# Shaping a nanobody against an asterid glutathione peroxidase

The binder covers a patch of loops and a little helix on an asterid glutathione peroxidase, where leucine, phenylalanine and tryptophan lie among lysines and other polar residues. All structures and outcomes here come from computation, and none was measured in an experiment.

Target sequence: MGATSSVSEKSVHEFTVKDCKNKDVDLSIYKGKVLLIVNVASKCGFTNANYTELTELYNRLKGQDFEILAFPCNQFLHQEPGTSEDTQNFVCERFRAEYPVFQKVRVNGQTAAPLYKFLKANSKSPYFGHSIKWNFTKFLVNKNGEVIQRYGTTTLPLAIEEDIKKALED

Starting nanobody: EVQLVESGGGLVQPGGSLRLSCAASDYTLGKSDAGWYRQAPGKGREFVAAITSDGTTNYADSVKGRFTISRDNSKNTVYLQMNSLRAEDTAVYYCAAVIILKVLEMYWGQGTQVTVSS

A model of the two together, with the target as the first chain:
Amino acid sequence: MGATSSVSEKSVHEFTVKDCKNKDVDLSIYKGKVLLIVNVASKCGFTNANYTELTELYNRLKGQDFEILAFPCNQFLHQEPGTSEDTQNFVCERFRAEYPVFQKVRVNGQTAAPLYKFLKANSKSPYFGHSIKWNFTKFLVNKNGEVIQRYGTTTLPLAIEEDIKKALED
Amino acid sequence: EVQLVESGGGLVQPGGSLRLSCAASDYTLGKSDAGWYRQAPGKGREFVAAITSDGTTNYADSVKGRFTISRDNSKNTVYLQMNSLRAEDTAVYYCAAVIILKVLEMYWGQGTQVTVSS
């Protein structure tokens, strides 16, 4: 008897988030795209290096099925105190960013955004644990919405480019 | 073993000043983002001030204009200069810093008491 086990996989495409103007965005619009999902901050010691390389990475992969989703987060030394529109303006003006900036979220604790609870639960690496450790933690998500890899703050965006290219070819 | 140790707390009258220090053992703080939190009796821990490795600062609204965070890398120390102290500033003050050993983690000191009263 070949009974089918009741296993359901979840995907980031099942979540709805808010854009920087507080409007709903159904992440199913990103089906078929590789995603780099990053919690960001404007006043962090890692801010300049990460945003510089996020912009460069975006420009190198522009026109391919790739997107960067930036989520402001104030949970680490309150280094993102402004609004999400402030963050969008900051990164656009200072770093020429063209990728979307979403509403500020919590990434840890009981009130963490559902998307971040999913991302942490699907990281699958015992070395990183489940909590987000700092600003500019990155999650690579394949075209089917599955988490492939998690990268800490000190892994700069251009170091991820080859993993992104591999995910684009699958 | 990396530890953060706060000092400089004490009893002070309203309008007075104190300078808190946070020194690290076995780690160079000059490359770290660091900050101060405080906890009053019966309340949760609240943010006070932060300083990045490159010197960018930010403050809680309740302390802006009265408190100044700074660092002295030659002494491996982060400071909180507290001026114009008020009774509502009474709390245990905790230093926090981003420390990278094998992994990146936020470390906390044990705290130093600041009491503002007549």

Numbering runs sequentially along each chain, without an antibody scheme. Substitutions are always in the binder, and each trial is compared with the working design, the best so far.

## p.Thr52Asn + p.Met106Leu

Thr52 in CDR2 rests against target Cys44, and Met106 in CDR3 against target Leu77 and Trp134. What do asparagine and leucine do here?

The pair comes out ahead in the prediction and is carried forward. Asn52 meets target Lys43 and hydrogen-bonds to its backbone, Leu106 keeps only Trp134, and binder Asp33 also reaches that tryptophan. The new bond may help, though neither substitution is tested alone.

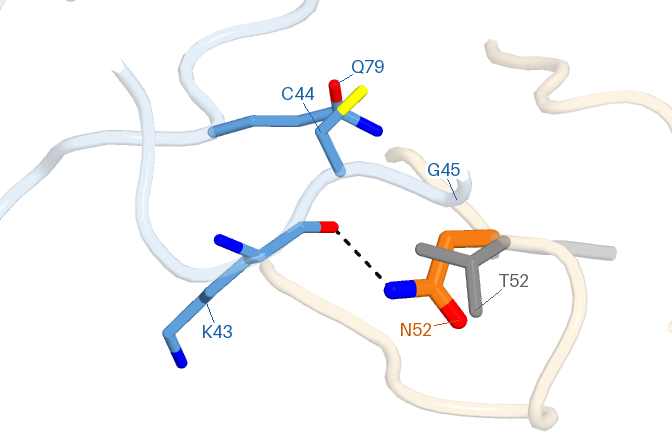
Close-up of p.Thr52Asn, with the old side chain gray, the new one orange, and target Lys43, Cys44, Gly45 and Gln79 blue. Throughout, dashed lines are the polar contacts of just the one model drawn; the discussion ignores those that don't recur across predictions.

## p.Asp33Glu + p.Gly35Asn + p.Leu104Val

In CDR1, Asp33 hydrogen-bonds to target Gln79 and the Gly45 backbone, while Gly35 grazes target Leu77. Leu104 in CDR3 lies against target Phe46, Trp134 and Thr153. Can the first two grow while the third shrinks?

Predicted affinity decreases sharply, and the model finds no reliable placement for the binder. A longer acid might misalign the hydrogen bonds, or Asn35 might lack room.

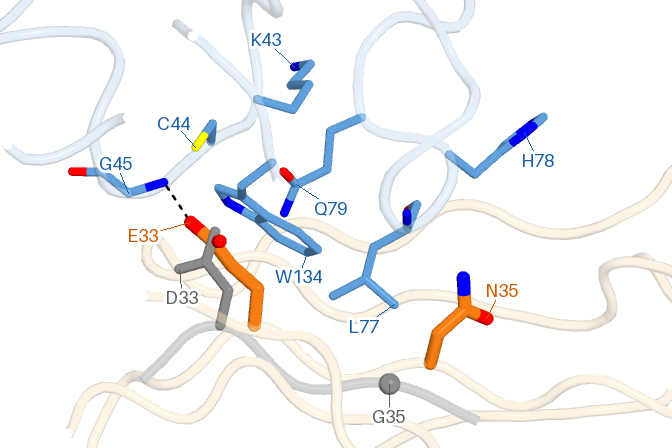
p.Asp33Glu and p.Gly35Asn, with target Gly45, Leu77, Gln79 and Trp134.

## p.Thr56Val

Thr56 in CDR2 leans on target Lys43. What happens when its hydroxyl becomes a methyl?

The variant is predicted to bind better and becomes the working design. Val56 touches the same lysine, and its nonpolar surface probably suits that residue's hydrocarbon stem.

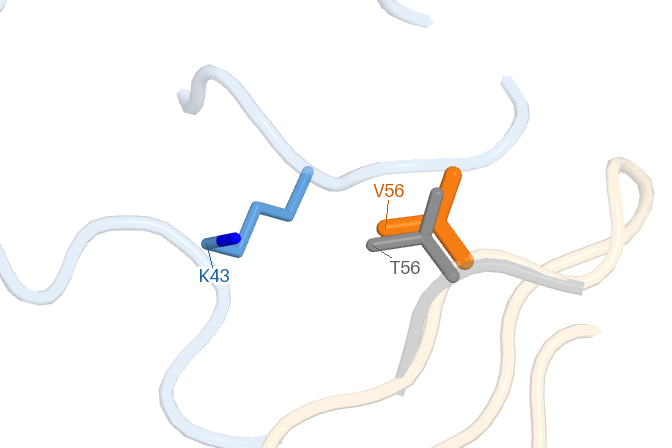
p.Thr56Val beside target Lys43.

## p.Leu104Pro

Leu104 covers target Phe46, Trp134 and Thr153. How does a compact, rigid proline compare?

It comes out behind in the prediction. Pro104 loses Phe46, a loss that seems to outweigh a new salt bridge from binder Glu105 to target Lys133 and a contact between binder Leu106 and target Leu77.

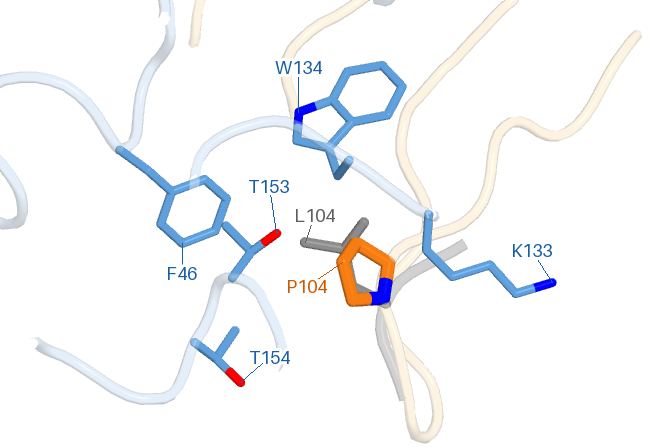
p.Leu104Pro among target Phe46, Lys133, Trp134 and Thr153.

## p.Ala50Gly + p.Asn58Gly

In CDR2, Ala50 touches target Leu77, while Asn58 meets target Lys43 and hydrogen-bonds to the His78 backbone. What follows from removing both side chains?

By the model, the variant is less likely to bind. Neither glycine holds a lasting contact, and binder Asn52 loses target Cys44. Lost packing, the missing bond and extra flexibility could all contribute.

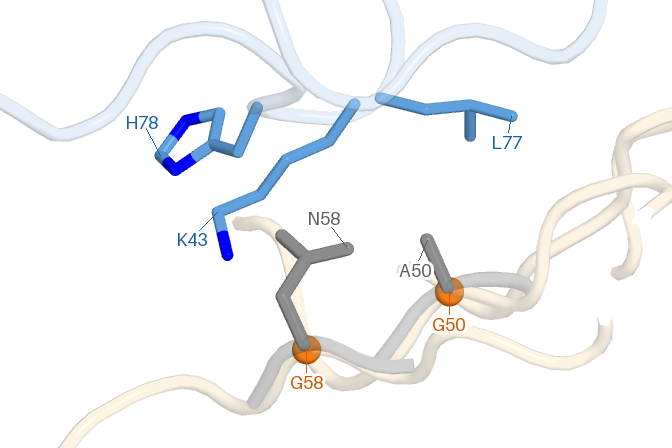
p.Ala50Gly and p.Asn58Gly, with target Lys43, Leu77 and His78.

## p.Asn52Ser + p.Asn58Ile

Asn52 and Asn58 hydrogen-bond to the target backbone at Lys43 and His78, respectively. How do serine and isoleucine fare?

Predicted affinity decreases. Ser52 only skims the target, Ile58 meets target Lys43 and Gln79, and binder Asp33 leaves target Trp134. Both backbone bonds vanish, and packing apparently cannot replace them.

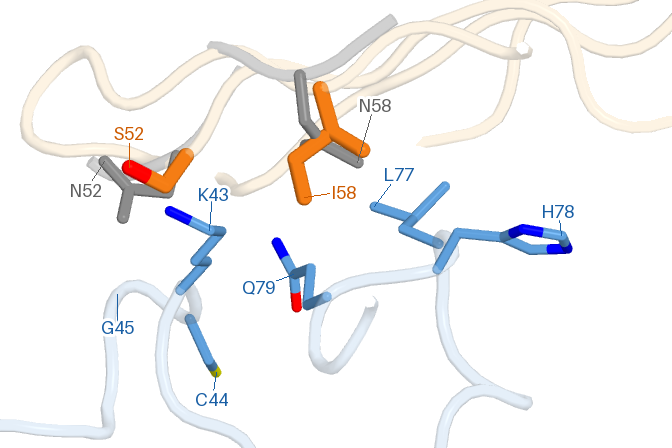
p.Asn52Ser and p.Asn58Ile, with target Lys43, Cys44, His78 and Gln79.

## p.Ala34Ser + p.Asn58Asp

Ala34 in CDR1 is at the fringe of target Leu77, and Asn58 bonds to the target's His78 backbone. What do an added hydroxyl and a negative charge bring?

The pair falls far behind in the prediction. Ser34 stays marginal, Asp58 merely brushes the target, and binder Asn52 loses target Cys44, although binder Leu106 gains target Leu77. Aspartate lacks the amide's hydrogen-bond donor, which may explain part of the drop.

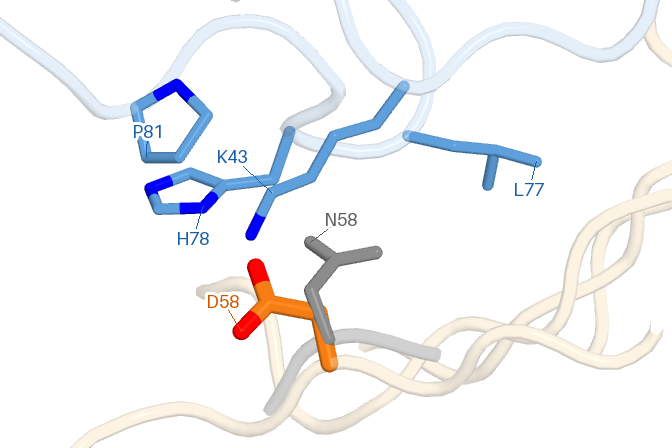
p.Asn58Asp near target Lys43, Leu77, His78 and Pro81.

## p.Asn52Thr + p.Val56Ile + p.Asn58Ser

All three CDR2 residues touch target Lys43, and both asparagines bond to the target backbone. What about two small hydroxyl side chains around a larger hydrophobic one?

This design is predicted to bind much worse. Ile56 keeps Lys43, but Thr52 holds only target Cys44, Ser58 makes glancing contacts, and binder Asp33 loses target Trp134. The missing backbone bonds are again a plausible cause.

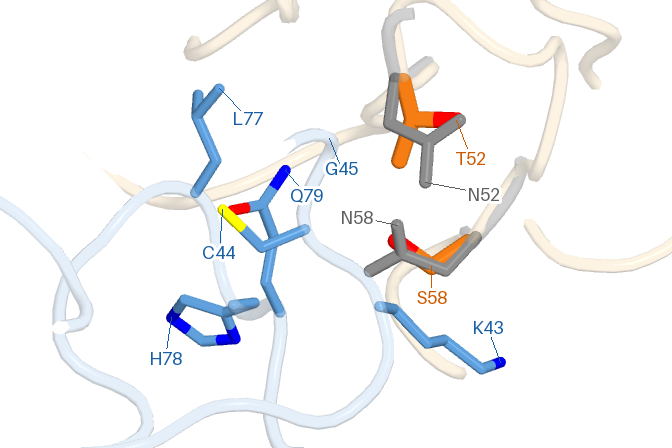
p.Asn52Thr and p.Asn58Ser, with target Lys43, Cys44 and His78.

## p.Gly35Ser + p.Leu106Trp

Gly35 sits just within reach of target Leu77, and Leu106 rests on target Trp134. What is the effect of enlarging both?

The model makes binding far less likely. Both new residues meet Leu77, Trp106 keeps Trp134 and bonds to the target's Lys133 backbone, and binder Ile100 gains target Thr154. However, binder Tyr37 loses its bond to the Leu77 backbone and binder Leu104 leaves target Phe46, suggesting that the bulk shifts the fit.

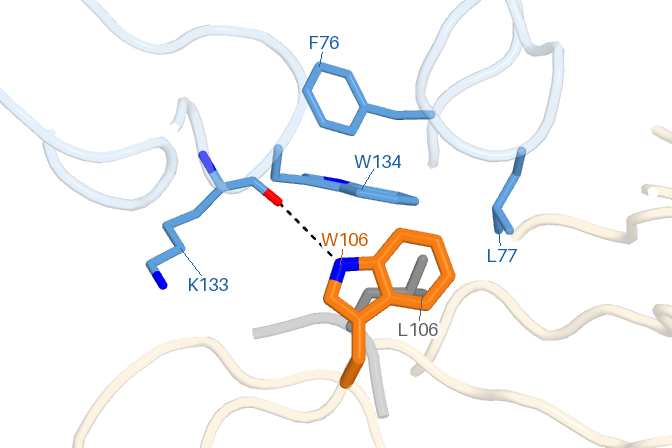
p.Leu106Trp with target Phe76, Leu77, Lys133 and Trp134.

## p.Ser53Val + p.Leu104Ile

Ser53 in CDR2 brushes target Gly45, and Leu104 meets target Phe46, Trp134 and Thr153. How do two branched hydrophobic replacements perform?

Predicted affinity is essentially unchanged, so the working design stays. Both residues keep their predecessors' contacts, probably because the shapes are similar. Elsewhere, binder Leu106 gains target Leu77, binder Asp33 loses target Trp134, and binder Tyr37 loses its backbone bond.

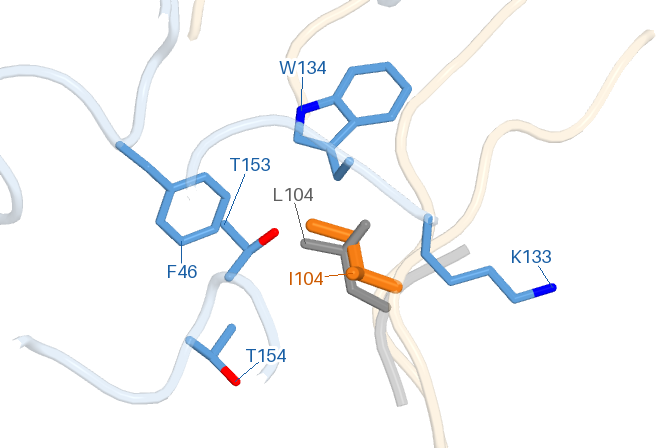
p.Leu104Ile among target Phe46, Trp134 and Thr153.

## p.Gly35Asn + p.Asn52Phe

Gly35 borders target Leu77, while Asn52 lies along target Lys43, Cys44 and Gly45. What do an amide and an aromatic ring do at these sites?

The variant lands far behind in the prediction, without a dependable docked structure. Phenylalanine cannot make Asn52's side-chain hydrogen bond, and either replacement might cause crowding.

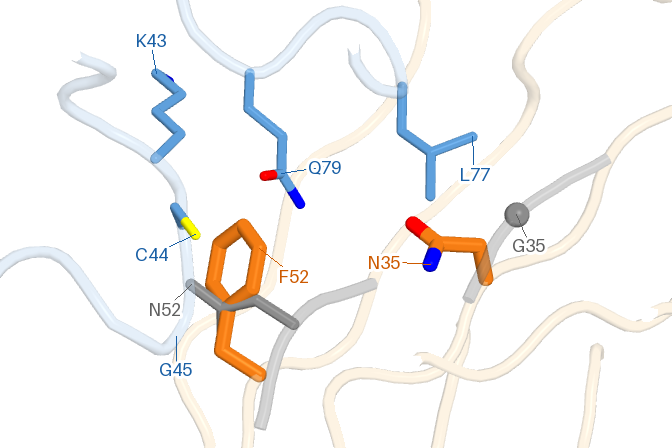
p.Gly35Asn and p.Asn52Phe, with target Lys43, Cys44, Gly45 and Leu77.

## p.Gly35Pro

Gly35 has only a faint contact with target Leu77. What does proline alone do?

Predicted affinity decreases steeply, and the binder's position becomes uncertain. Proline may distort the strand. Since the asparagine and serine variants also fare badly, this position may have little room for any side chain.

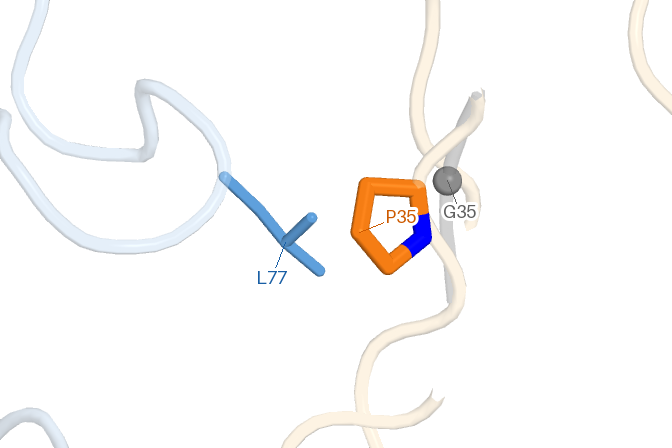
p.Gly35Pro laid onto the earlier design's pose, near target Leu77.

## p.Ser53Phe + p.Ala96Asp + p.Leu106Ile

Ser53 skims target Gly45, Ala96 at the base of CDR3 skims target Leu77, and Leu106 contacts target Trp134. How does this mix of bulk, charge and branching fare?

It is much less likely to bind, by the model, which settles on no convincing complex. Burying a charge near Leu77 could be costly, but the three effects cannot be separated.

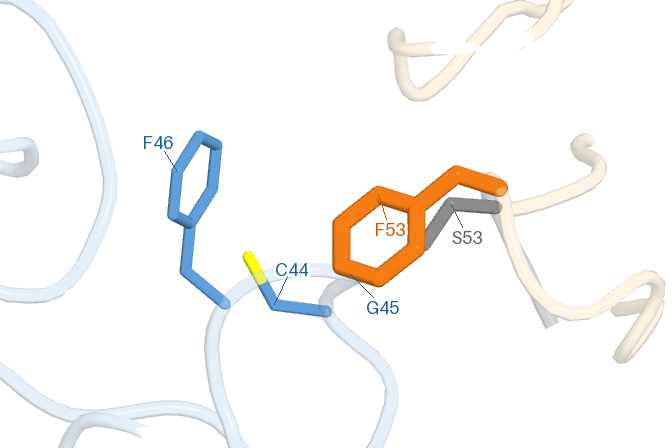
p.Ser53Phe laid onto the earlier design's pose, near target Cys44, Gly45 and Phe46.

## p.Asp33His + p.Val98Ala

Asp33 bonds to target Gly45 and Gln79 and, like Val98 in CDR3, touches target Trp134. What follows from a ring at one site and a smaller side chain at the other?

The pair is predicted to bind far worse, with no trustworthy binding arrangement. As with glutamate earlier, replacing Asp33 may disrupt its hydrogen bonds.

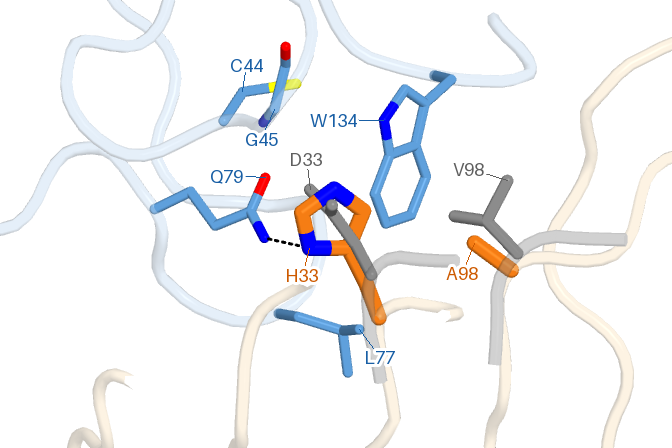
p.Asp33His and p.Val98Ala, with target Gly45, Gln79 and Trp134.

## p.Ala96Pro + p.Val98Tyr

Ala96 lies at the edge of target Leu77, and Val98 against target Trp134. What do proline and tyrosine offer?

Predicted affinity decreases greatly. Pro96 remains peripheral and Tyr98 spans both target residues, but binder Leu106 loses Trp134. The ring may displace its neighbor, or proline may strain the base of CDR3.

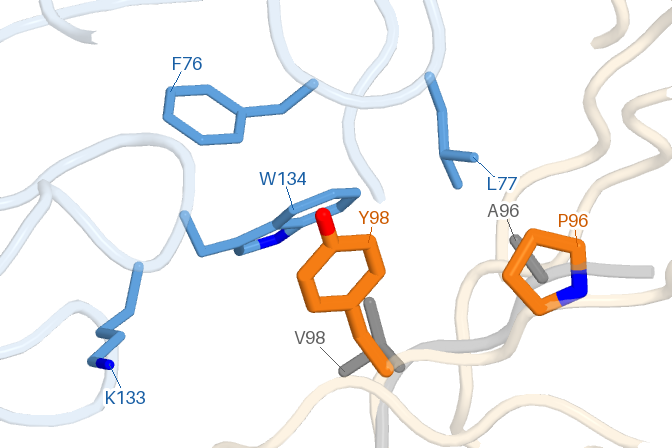
p.Ala96Pro and p.Val98Tyr, with target Leu77 and Trp134.

## p.Val98Ala + p.Val103Glu + p.Leu104Pro

In CDR3, Val98 touches target Trp134, Val103 has no persistent partner, and Leu104 covers target Phe46, Trp134 and Thr153. How do these three substitutions act together?

They come out ahead in the prediction and are kept. Glu103 lies against target Gly152 and Thr154, hydrogen-bonding to the Thr154 side chain and the backbone of Thr153 and Thr154. Ala98 keeps Trp134, and Pro104 now retains all of leucine's partners. Binder Glu105 forms a salt bridge with target Lys133 and binder Leu106 gains target Leu77, while binder Tyr37 loses its backbone bond.

Because proline alone is unfavorable, the new polar anchor may be what makes the combination work, though no trial isolates it.

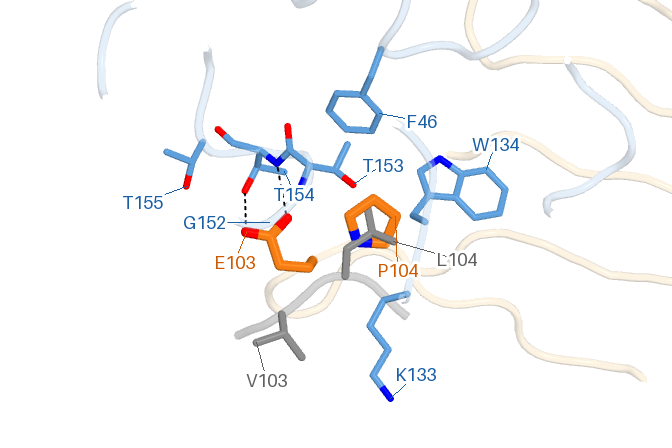
p.Val103Glu and p.Leu104Pro, with target Phe46, Trp134, Gly152, Thr153 and Thr154.

## The resulting design

The best design overall carries p.Thr52Asn + p.Thr56Val + p.Val98Ala + p.Val103Glu + p.Leu104Pro + p.Met106Leu. It is predicted to bind far better than the start, with a confidently modelled interface.

Final nanobody: EVQLVESGGGLVQPGGSLRLSCAASDYTLGKSDAGWYRQAPGKGREFVAAINSDGVTNYADSVKGRFTISRDNSKNTVYLQMNSLRAEDTAVYYCAAAIILKEPELYWGQGTQVTVSS

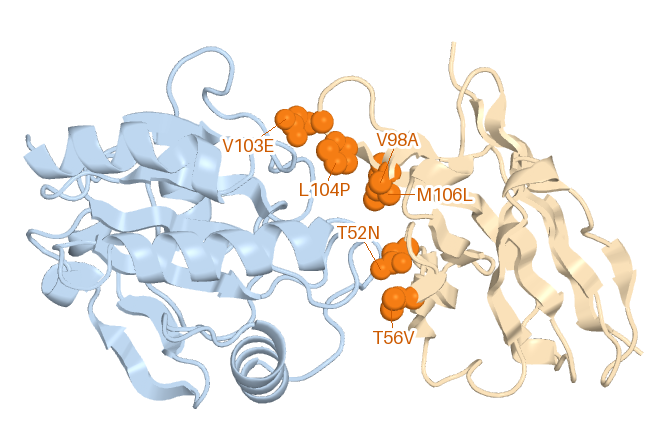
The whole final complex, with the target pale blue, the binder pale orange, and side chains that differ from the start as orange spheres.

## What this target wants from a binder

The predictions favor modest nonpolar side chains over target Phe46, Leu77 and Trp134, supplied by binder Ala98, Ile100, Pro104 and Leu106. Framework Tyr37 and Phe47 also cover Leu77, and Val56 suits target Lys43.

Around this core, they favor polar groups that reach the target's backbone: Asp33 to Gly45, Asn52 to Lys43, Asn58 to His78, and Glu103 to Thr153 and Thr154. Binder Glu105 complements the charge of target Lys133.

They argue against replacing binder Gly35 or using Pro104 without its accompanying substitutions. On the evidence of combined changes, they also discourage replacing Asp33, Asn52 or Asn58, placing aspartate or proline at binder position 96, and putting large aromatics at 98 or 106.